Biochemist: The target is a tautomerase family protein from Hyphomicrobiales. The structures and binding effects we discuss are computed by a structure prediction model, not measured, and real binding may differ.
Target sequence: MICHPTFLGRRDPSSTIIIEITLLAGRSDVQKEALYKDVRGRLAEIGFDPANSIVFLTENRPIDWSFSEAGSVKSVLGM
Starting binder sequence: QSLFKGIYVLEFYGPNSPVFKEVLGISEKDPVFVRVYFNVDSEKELEKKRKKLEKIFGKDAGKLVKKRVSQ

Folding the sequences together gives this model.
């Protein structure tokens, strides 16, 4: 019986994949929806069920990144 | 239960991920950080998934981080 795709509509913690993405702000809602769709499509191609994927997106600014003593991404890369 | 059962974490850093360049058009200079949590039952399965995930998120690797946060 399938009222919804039973496997695709359920989340089992032992089979769940979580994708946390942090990137610079500036993307539109449409771009973000495209990102989620593309990520799930690529995950499906390598064997991860897209129904068991959770995608989190966090946006920040160049000042919020520092990779070295040289300074922030804002100052080092002129962003 | 096996030593490999549990939630594992892979971390990727790099602007040259096909996903981000192709879908979002972001610059190779942009900082991007990705952390992926998943379960595997064996070391062999872990390595297979790691290699596959690198094709999505890039080989600018953080190191493989094994975290047994729950069972």
């Amino acid at each position: 019986m399938i009222c919804h795709p039973t496997f695709l509509g359920r989340r089992d913690p032992s089979s769940t994949i979580i994708i946390e993405i942090t990137l610079l702000a500036g993307r539109s809602d449409v771009q973000k929806e495209a990102l989620y769709k593309d990520v799930r499509g690529r995950l499906a191609e390598i064997g991860f069920d897209p129904a068991n994927s959770i995608v989190f997106l966090t946006e920040n600014r160049p000042i919020d990144w520092s990779f070295s003593e040289a300074g922030s991404v804002k100052s080092v890369l002129g962003m | 239960q096996s030593l490999f059962k549990g939630i594992y974490v892979l971390e990727f850093y790099g602007p040259n991920s096909p996903v981000f360049k192709e879908v979002l058009g972001i610059s190779e200079k942009d900082p991007v950080f990705v952390r992926v949590y998943f379960n595997v039952d064996s070391e062999k399965e872990l390595e297979k998934k790691r290699k596959k995930l690198e094709k999505i998120f890039g080989k600018d690797a953080g190191k493989l981080v094994k975290k047994r946060v729950s069972q």

Biochemist: The first candidate carries two replacements in the binder: N to F at position 16, in a loop, and F to L at position 33, in strand 2. Does it bind the target more tightly than the starting design does?

Structural biologist: Yes, more tightly, by prediction, so it becomes the incumbent. The local contacts don't say why. L33 keeps what F33 had, a backbone pairing with target T22 and packing on target W65, while position 16 has no steady contact before or after. Elsewhere, binder L24 gains packing on target I21 and a backbone H-bond to target R27, but binder E22 loses its salt bridge with target R42. The credit stays shared.

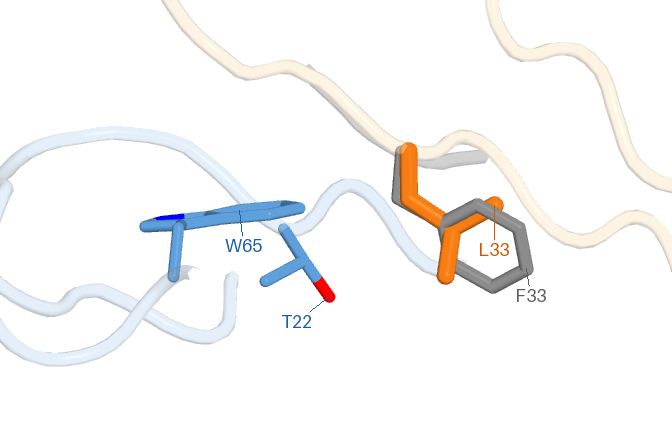
F to L at position 33, near target T22 and W65; the old side chain is gray, the new one orange and the target's residues blue. Only one of the repeated predictions is pictured each time, with dashes for its possible hydrogen bonds; some don't hold up in repeat predictions, and the text doesn't count them.

Biochemist: Next, F to G at position 20, in helix 1, with D to S at position 30, in a loop. True or false: this pair makes the incumbent a weaker binder of the target.

Structural biologist: True, it is predicted to become weaker, and the incumbent stays. F20 makes only slight contact with target I21 and V39, and G20 makes none. S30 keeps a faint touch on target L24 but loses the one on M79. Binder L24 also gives up its packing on I21 and its backbone H-bond to R27. A likely factor is the nonpolar surface lost with the F20 side chain, though the two replacements can't be separated.

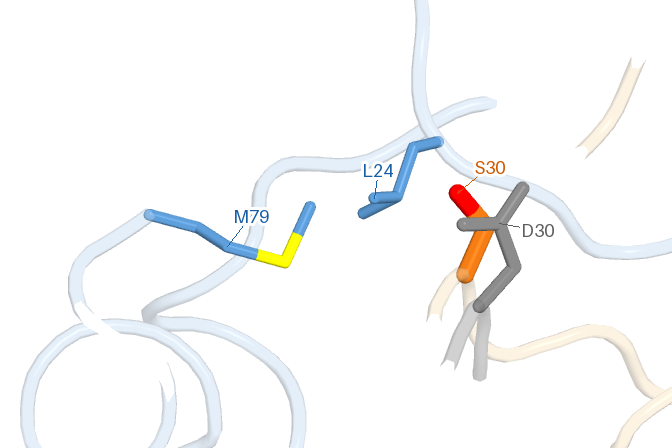
D to S at position 30, near target L24 and M79.

Biochemist: Now P to Y at position 31, in the loop before strand 2, and F to W at position 57, in helix 2. Judge the candidate: does binding to the target drop?

Structural biologist: Yes, it drops a long way in the prediction, and the incumbent holds. Yet the contacts look respectable. Y31 still packs on target L24, W65 and F67, exchanging V73 for L77, and W57 keeps I19 while adding V39. Both new side chains are larger, so crowding is possible, but the contacts alone don't explain so large a loss.

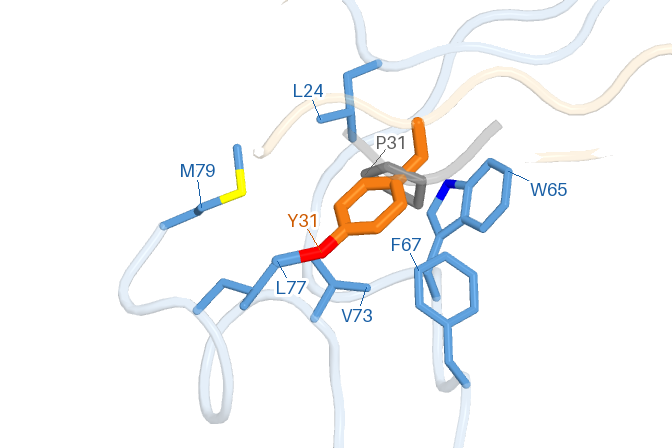
P to Y at position 31, near target L24, W65, F67, V73, L77 and M79.

Biochemist: Position 20 again, this time F to T, together with R to K at position 68, in strand 3. What is the expected binding outcome relative to the incumbent?

Structural biologist: Likely impaired, so nothing is carried forward. T20 trades light contact with target I21 and V39 for equally light contact with D38 and R42. Position 68 has no steady contact either way, and its positive charge is kept. The probable reason is that T, small and partly polar, offers less nonpolar surface than F.

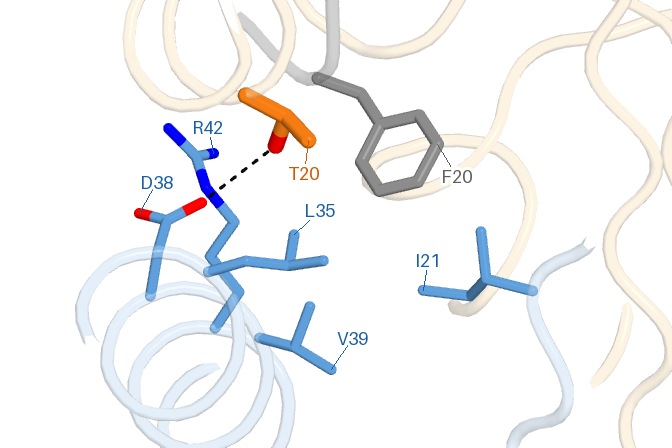
F to T at position 20, near target I21, L35, D38, V39 and R42.

Biochemist: Then L to V at position 33, plus I to R at position 56, in helix 2. Where does that land relative to the incumbent?

Structural biologist: Below it, according to the model. V33 retains the T22 pairing and the W65 packing. Position 56 changes more: I56 packs on target R42, L43 and I46, whereas R56 keeps only I46, forms a salt bridge with E45 and sits close to R42. Two positive charges near each other probably cost something, even with E45 nearby. V33 could still share the blame.

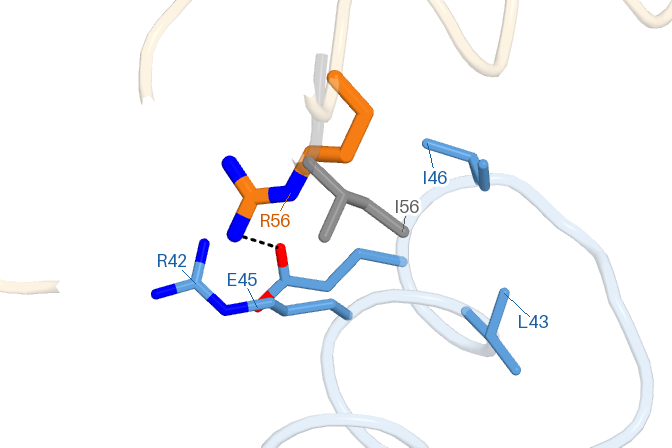
I to R at position 56, near target R42, L43, E45 and I46.

Biochemist: What about L back to F at position 33, with R to Y at position 68? Does this candidate bind more tightly than the incumbent?

Structural biologist: No, less tightly, by prediction. F33 makes the same contacts as L33, and Y68 touches nothing steadily. The visible losses are at binder L24, which no longer packs on target I21 or makes its backbone H-bond to R27. The result agrees with the first candidate in favoring L over F at 33, but each comparison includes a second replacement.

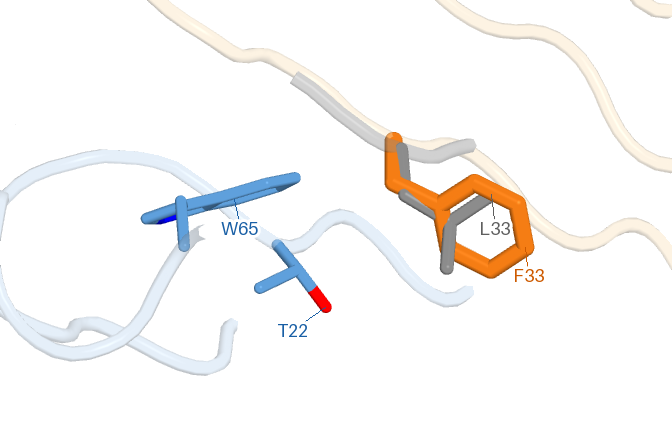
L to F at position 33, near target T22 and W65.

Biochemist: A polar choice at the same place: L to N at position 33, with K to N at position 29, in a loop. True or false: this makes the incumbent a weaker binder.

Structural biologist: False; its predicted binding barely shifts, and the incumbent remains. N33 loses the packing on target W65 but keeps the backbone pairing with T22. N29 keeps only a slight touch on L77. The backbone pairing doesn't depend on a nonpolar side chain, which may be why a polar one is tolerated here.

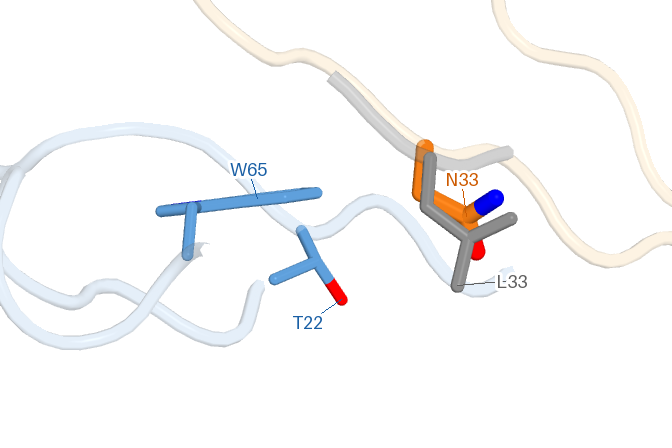
L to N at position 33, near target T22 and W65.

Biochemist: Next, P to L at position 31 with L to I at position 33. Does binding to the target drop?

Structural biologist: Yes, and by a large margin in the prediction. L31 packs on the same four target residues as P31, namely L24, W65, F67 and V73, and I33 keeps both contacts of L33. There are even new salt bridges, binder E22 with target R42 and binder D30 with target R27. The contacts don't account for the loss, but this is the second steep drop with P31 replaced.

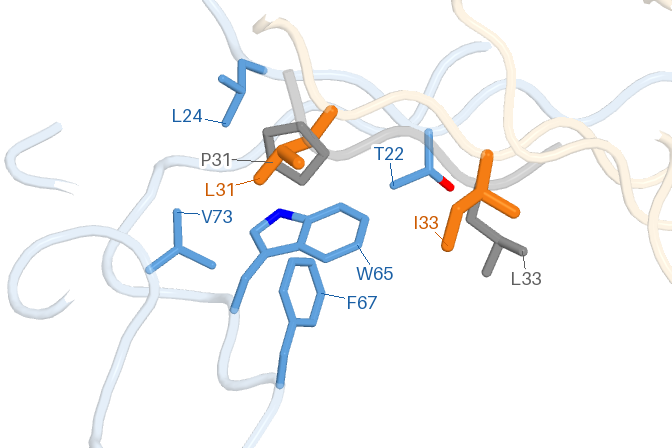
P to L at position 31 and L to I at position 33, near target T22, L24, W65, F67 and V73.

Biochemist: Consider I to K at position 26, in the loop after helix 1, and K to R at position 49, in helix 2. What is the expected outcome?

Structural biologist: Likely impaired relative to the incumbent, which stays. R49 packs on target F48 just as K49 does, with the same charge. I26 lightly touches target R27, and K26 loses that touch. A positive side chain next to R27 is probably unwelcome, which makes position 26 the likelier source, though not a proven one.

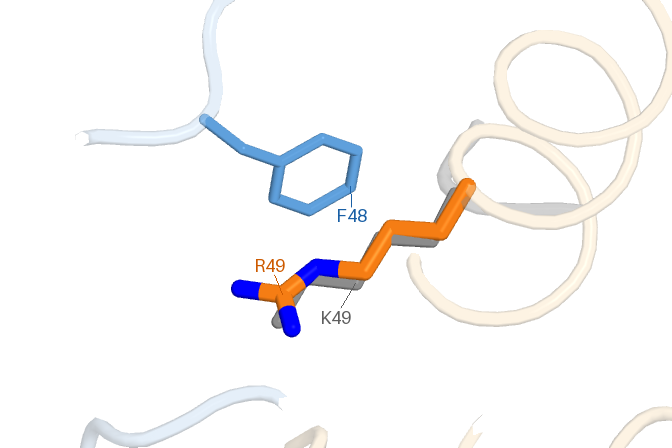
K to R at position 49, near target F48.

Biochemist: Two in and near strand 2: V to A at position 32 and Y to L at position 37. Where does this candidate land?

Structural biologist: On par with the incumbent, as predicted, so there is no change. L37 loses the H-bond to target E20 but keeps the backbone pairing with I18 and packs on both I18 and E20. A32 still grazes T22, L23 and W65. Binder R35 also gains a salt bridge with E20, whose opposite charge may offset the lost H-bond.

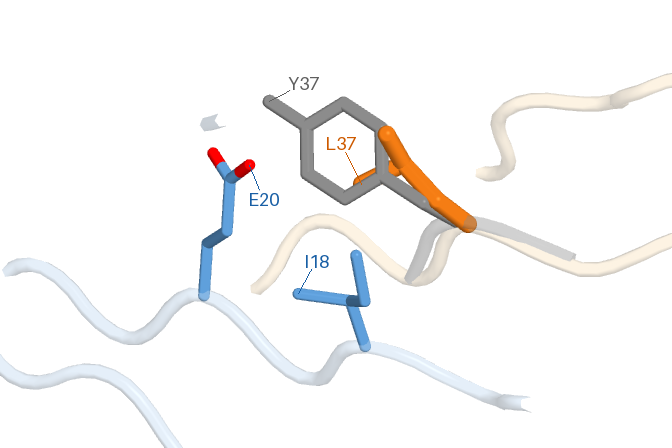
Y to L at position 37, near target I18 and E20.

Biochemist: Back to helix 1: E to K at position 22 and V to I at position 23. Does the candidate bind more tightly than the incumbent?

Structural biologist: Yes, more tightly, in the prediction, and it becomes the new incumbent. I23 packs on target D38 as V23 does, and position 22 has no steady contact with either residue. I is slightly larger and more nonpolar than V, which may help, but the listed contacts don't show it. The two replacements share the credit.

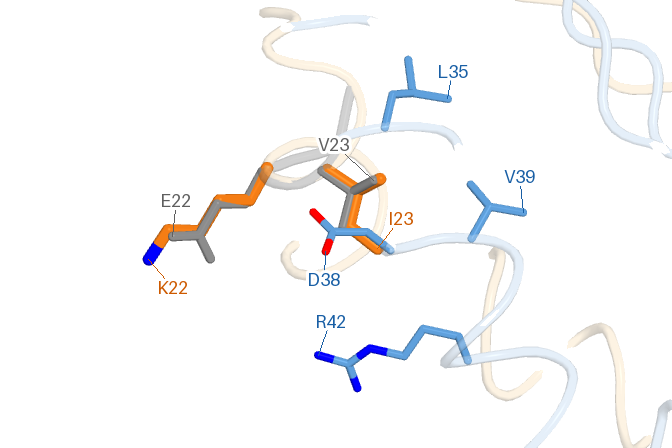
V to I at position 23 and E to K at position 22, near target L35, D38, V39 and R42.

Biochemist: On that new incumbent, L to F at position 3, in a loop, and D to E at position 30. True or false: it becomes a weaker binder.

Structural biologist: False; the predicted change is negligible, and the incumbent stays. Position 3 lies away from any steady contact. E30 keeps the negative charge and a light touch on target L24. Binder F20 gains packing on target I21 while L24 loses it, and the N39 side chain drops its H-bond to the backbone of P13.

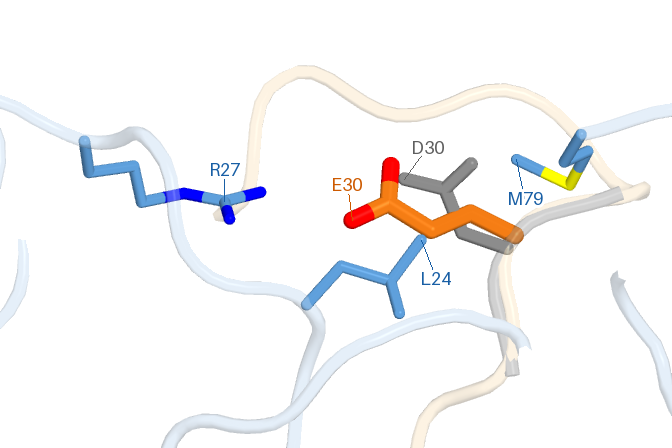
D to E at position 30, near target L24, R27 and M79.

Biochemist: Strand 2 once more: R to Q at position 35 and Y to T at position 37. Does binding drop?

Structural biologist: Yes, it is predicted to drop. Q35 keeps its backbone pairing with target E20, and T37 keeps its own with I18. What goes is the Y37 side chain's packing on I18 and its H-bond to E20. T is probably too small to replace them, whereas L at 37, tried on the earlier incumbent, still packed there.

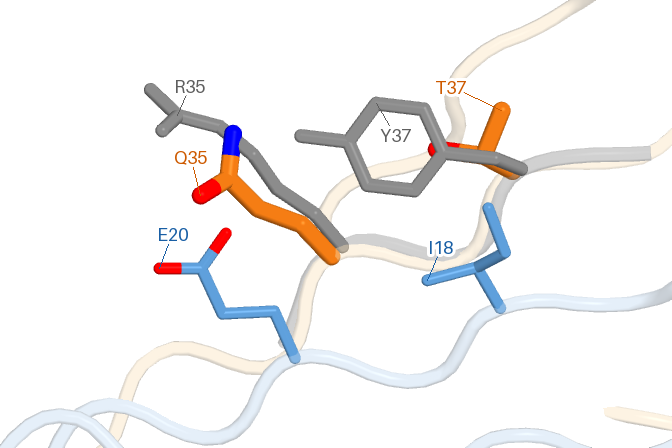
Y to T at position 37 and R to Q at position 35, near target I18 and E20.

Biochemist: Now I back to V at position 23, with I to M at position 26. What outcome is expected?

Structural biologist: Likely impaired, leaving the incumbent in place. V23 packs on target D38 and also L35, and M26 touches R27 as lightly as I26 does. The one listed loss is binder L24's packing on I21. The result is consistent with I being preferred at 23, but M26 could be responsible instead.

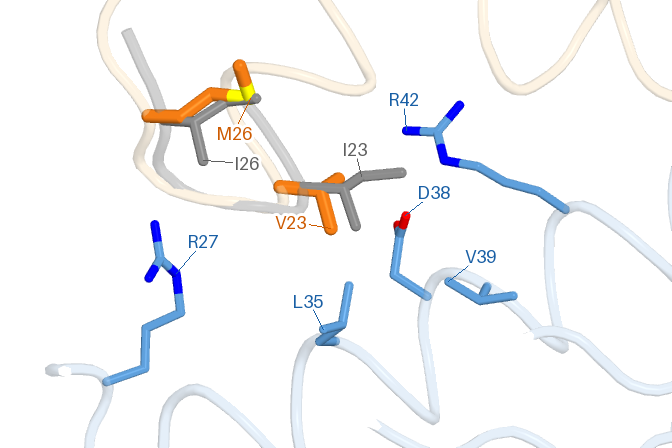
I to V at position 23 and I to M at position 26, near target R27, L35, D38, V39 and R42.

Biochemist: D to E at position 30 returns, now with I to L at position 7, in strand 1. Where does it land?

Structural biologist: On par, by prediction. Position 7 has no steady target contact. E30 now packs on target L24 and forms a salt bridge with R27, as opposite charges allow, yet no gain in binding is expected. The incumbent stays.

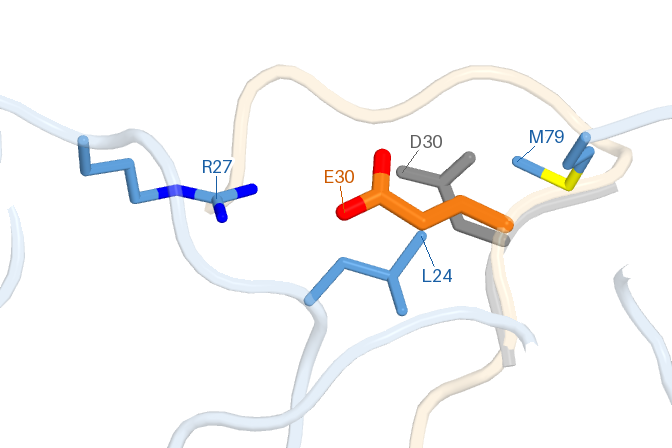
D to E at position 30, near target L24, R27 and M79.

Biochemist: And F to Q at position 20 with F to T at position 57? Does this one bind more tightly?

Structural biologist: No, less tightly, the model predicts, so the incumbent is kept. Q20 actually gains contacts, packing on target L35 and R42 and H-bonding to D38. T57, though, loses the light touch on I19, and binder V36 no longer packs on I17. Exchanging two aromatic side chains for polar ones probably costs more nonpolar surface than the new H-bond repays.

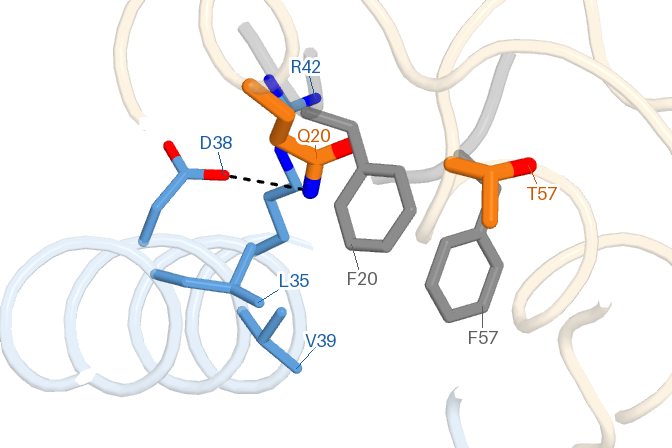
F to Q at position 20 and F to T at position 57, near target L35, D38, V39 and R42, with the old binder laid onto the new pose.

Biochemist: So which design finishes as the best?

Structural biologist: The one with F16, K22, I23 and L33, predicted to bind far better than the starting design.
Final binder sequence: QSLFKGIYVLEFYGPFSPVFKKILGISEKDPVLVRVYFNVDSEKELEKKRKKLEKIFGKDAGKLVKKRVSQ

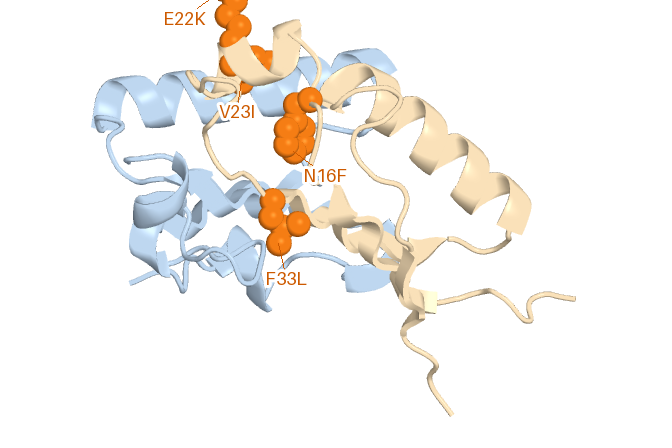
The whole final complex, target pale blue and binder pale orange, with the side chains that differ from the start as orange spheres.

Biochemist: What does this target want from a binder?

Structural biologist: The predictions favor a strand whose backbone pairs with target I18, E20 and T22, as binder positions 37, 35 and 33 do. At 33, L looks better than F, and N is tolerated. At 37, Y or L serves, while T came with a loss. N39 adds side-chain H-bonds to the backbone of P13 and S14.

Keep P at 31, against L24, W65, F67 and V73: both replacements there came with the steepest losses. Along the helices, favor nonpolar side chains: I at 23, F at 20 and I at 56, where R brings a positive charge close to R42. F at 57 also looks worth keeping, and K at 26, beside R27, is best avoided. At 30, D and E appear interchangeable.

Most of these replacements came in pairs, so the lessons on single positions remain tentative. New contacts alone are also a poor guide: several candidates gained some and were still predicted to bind less well.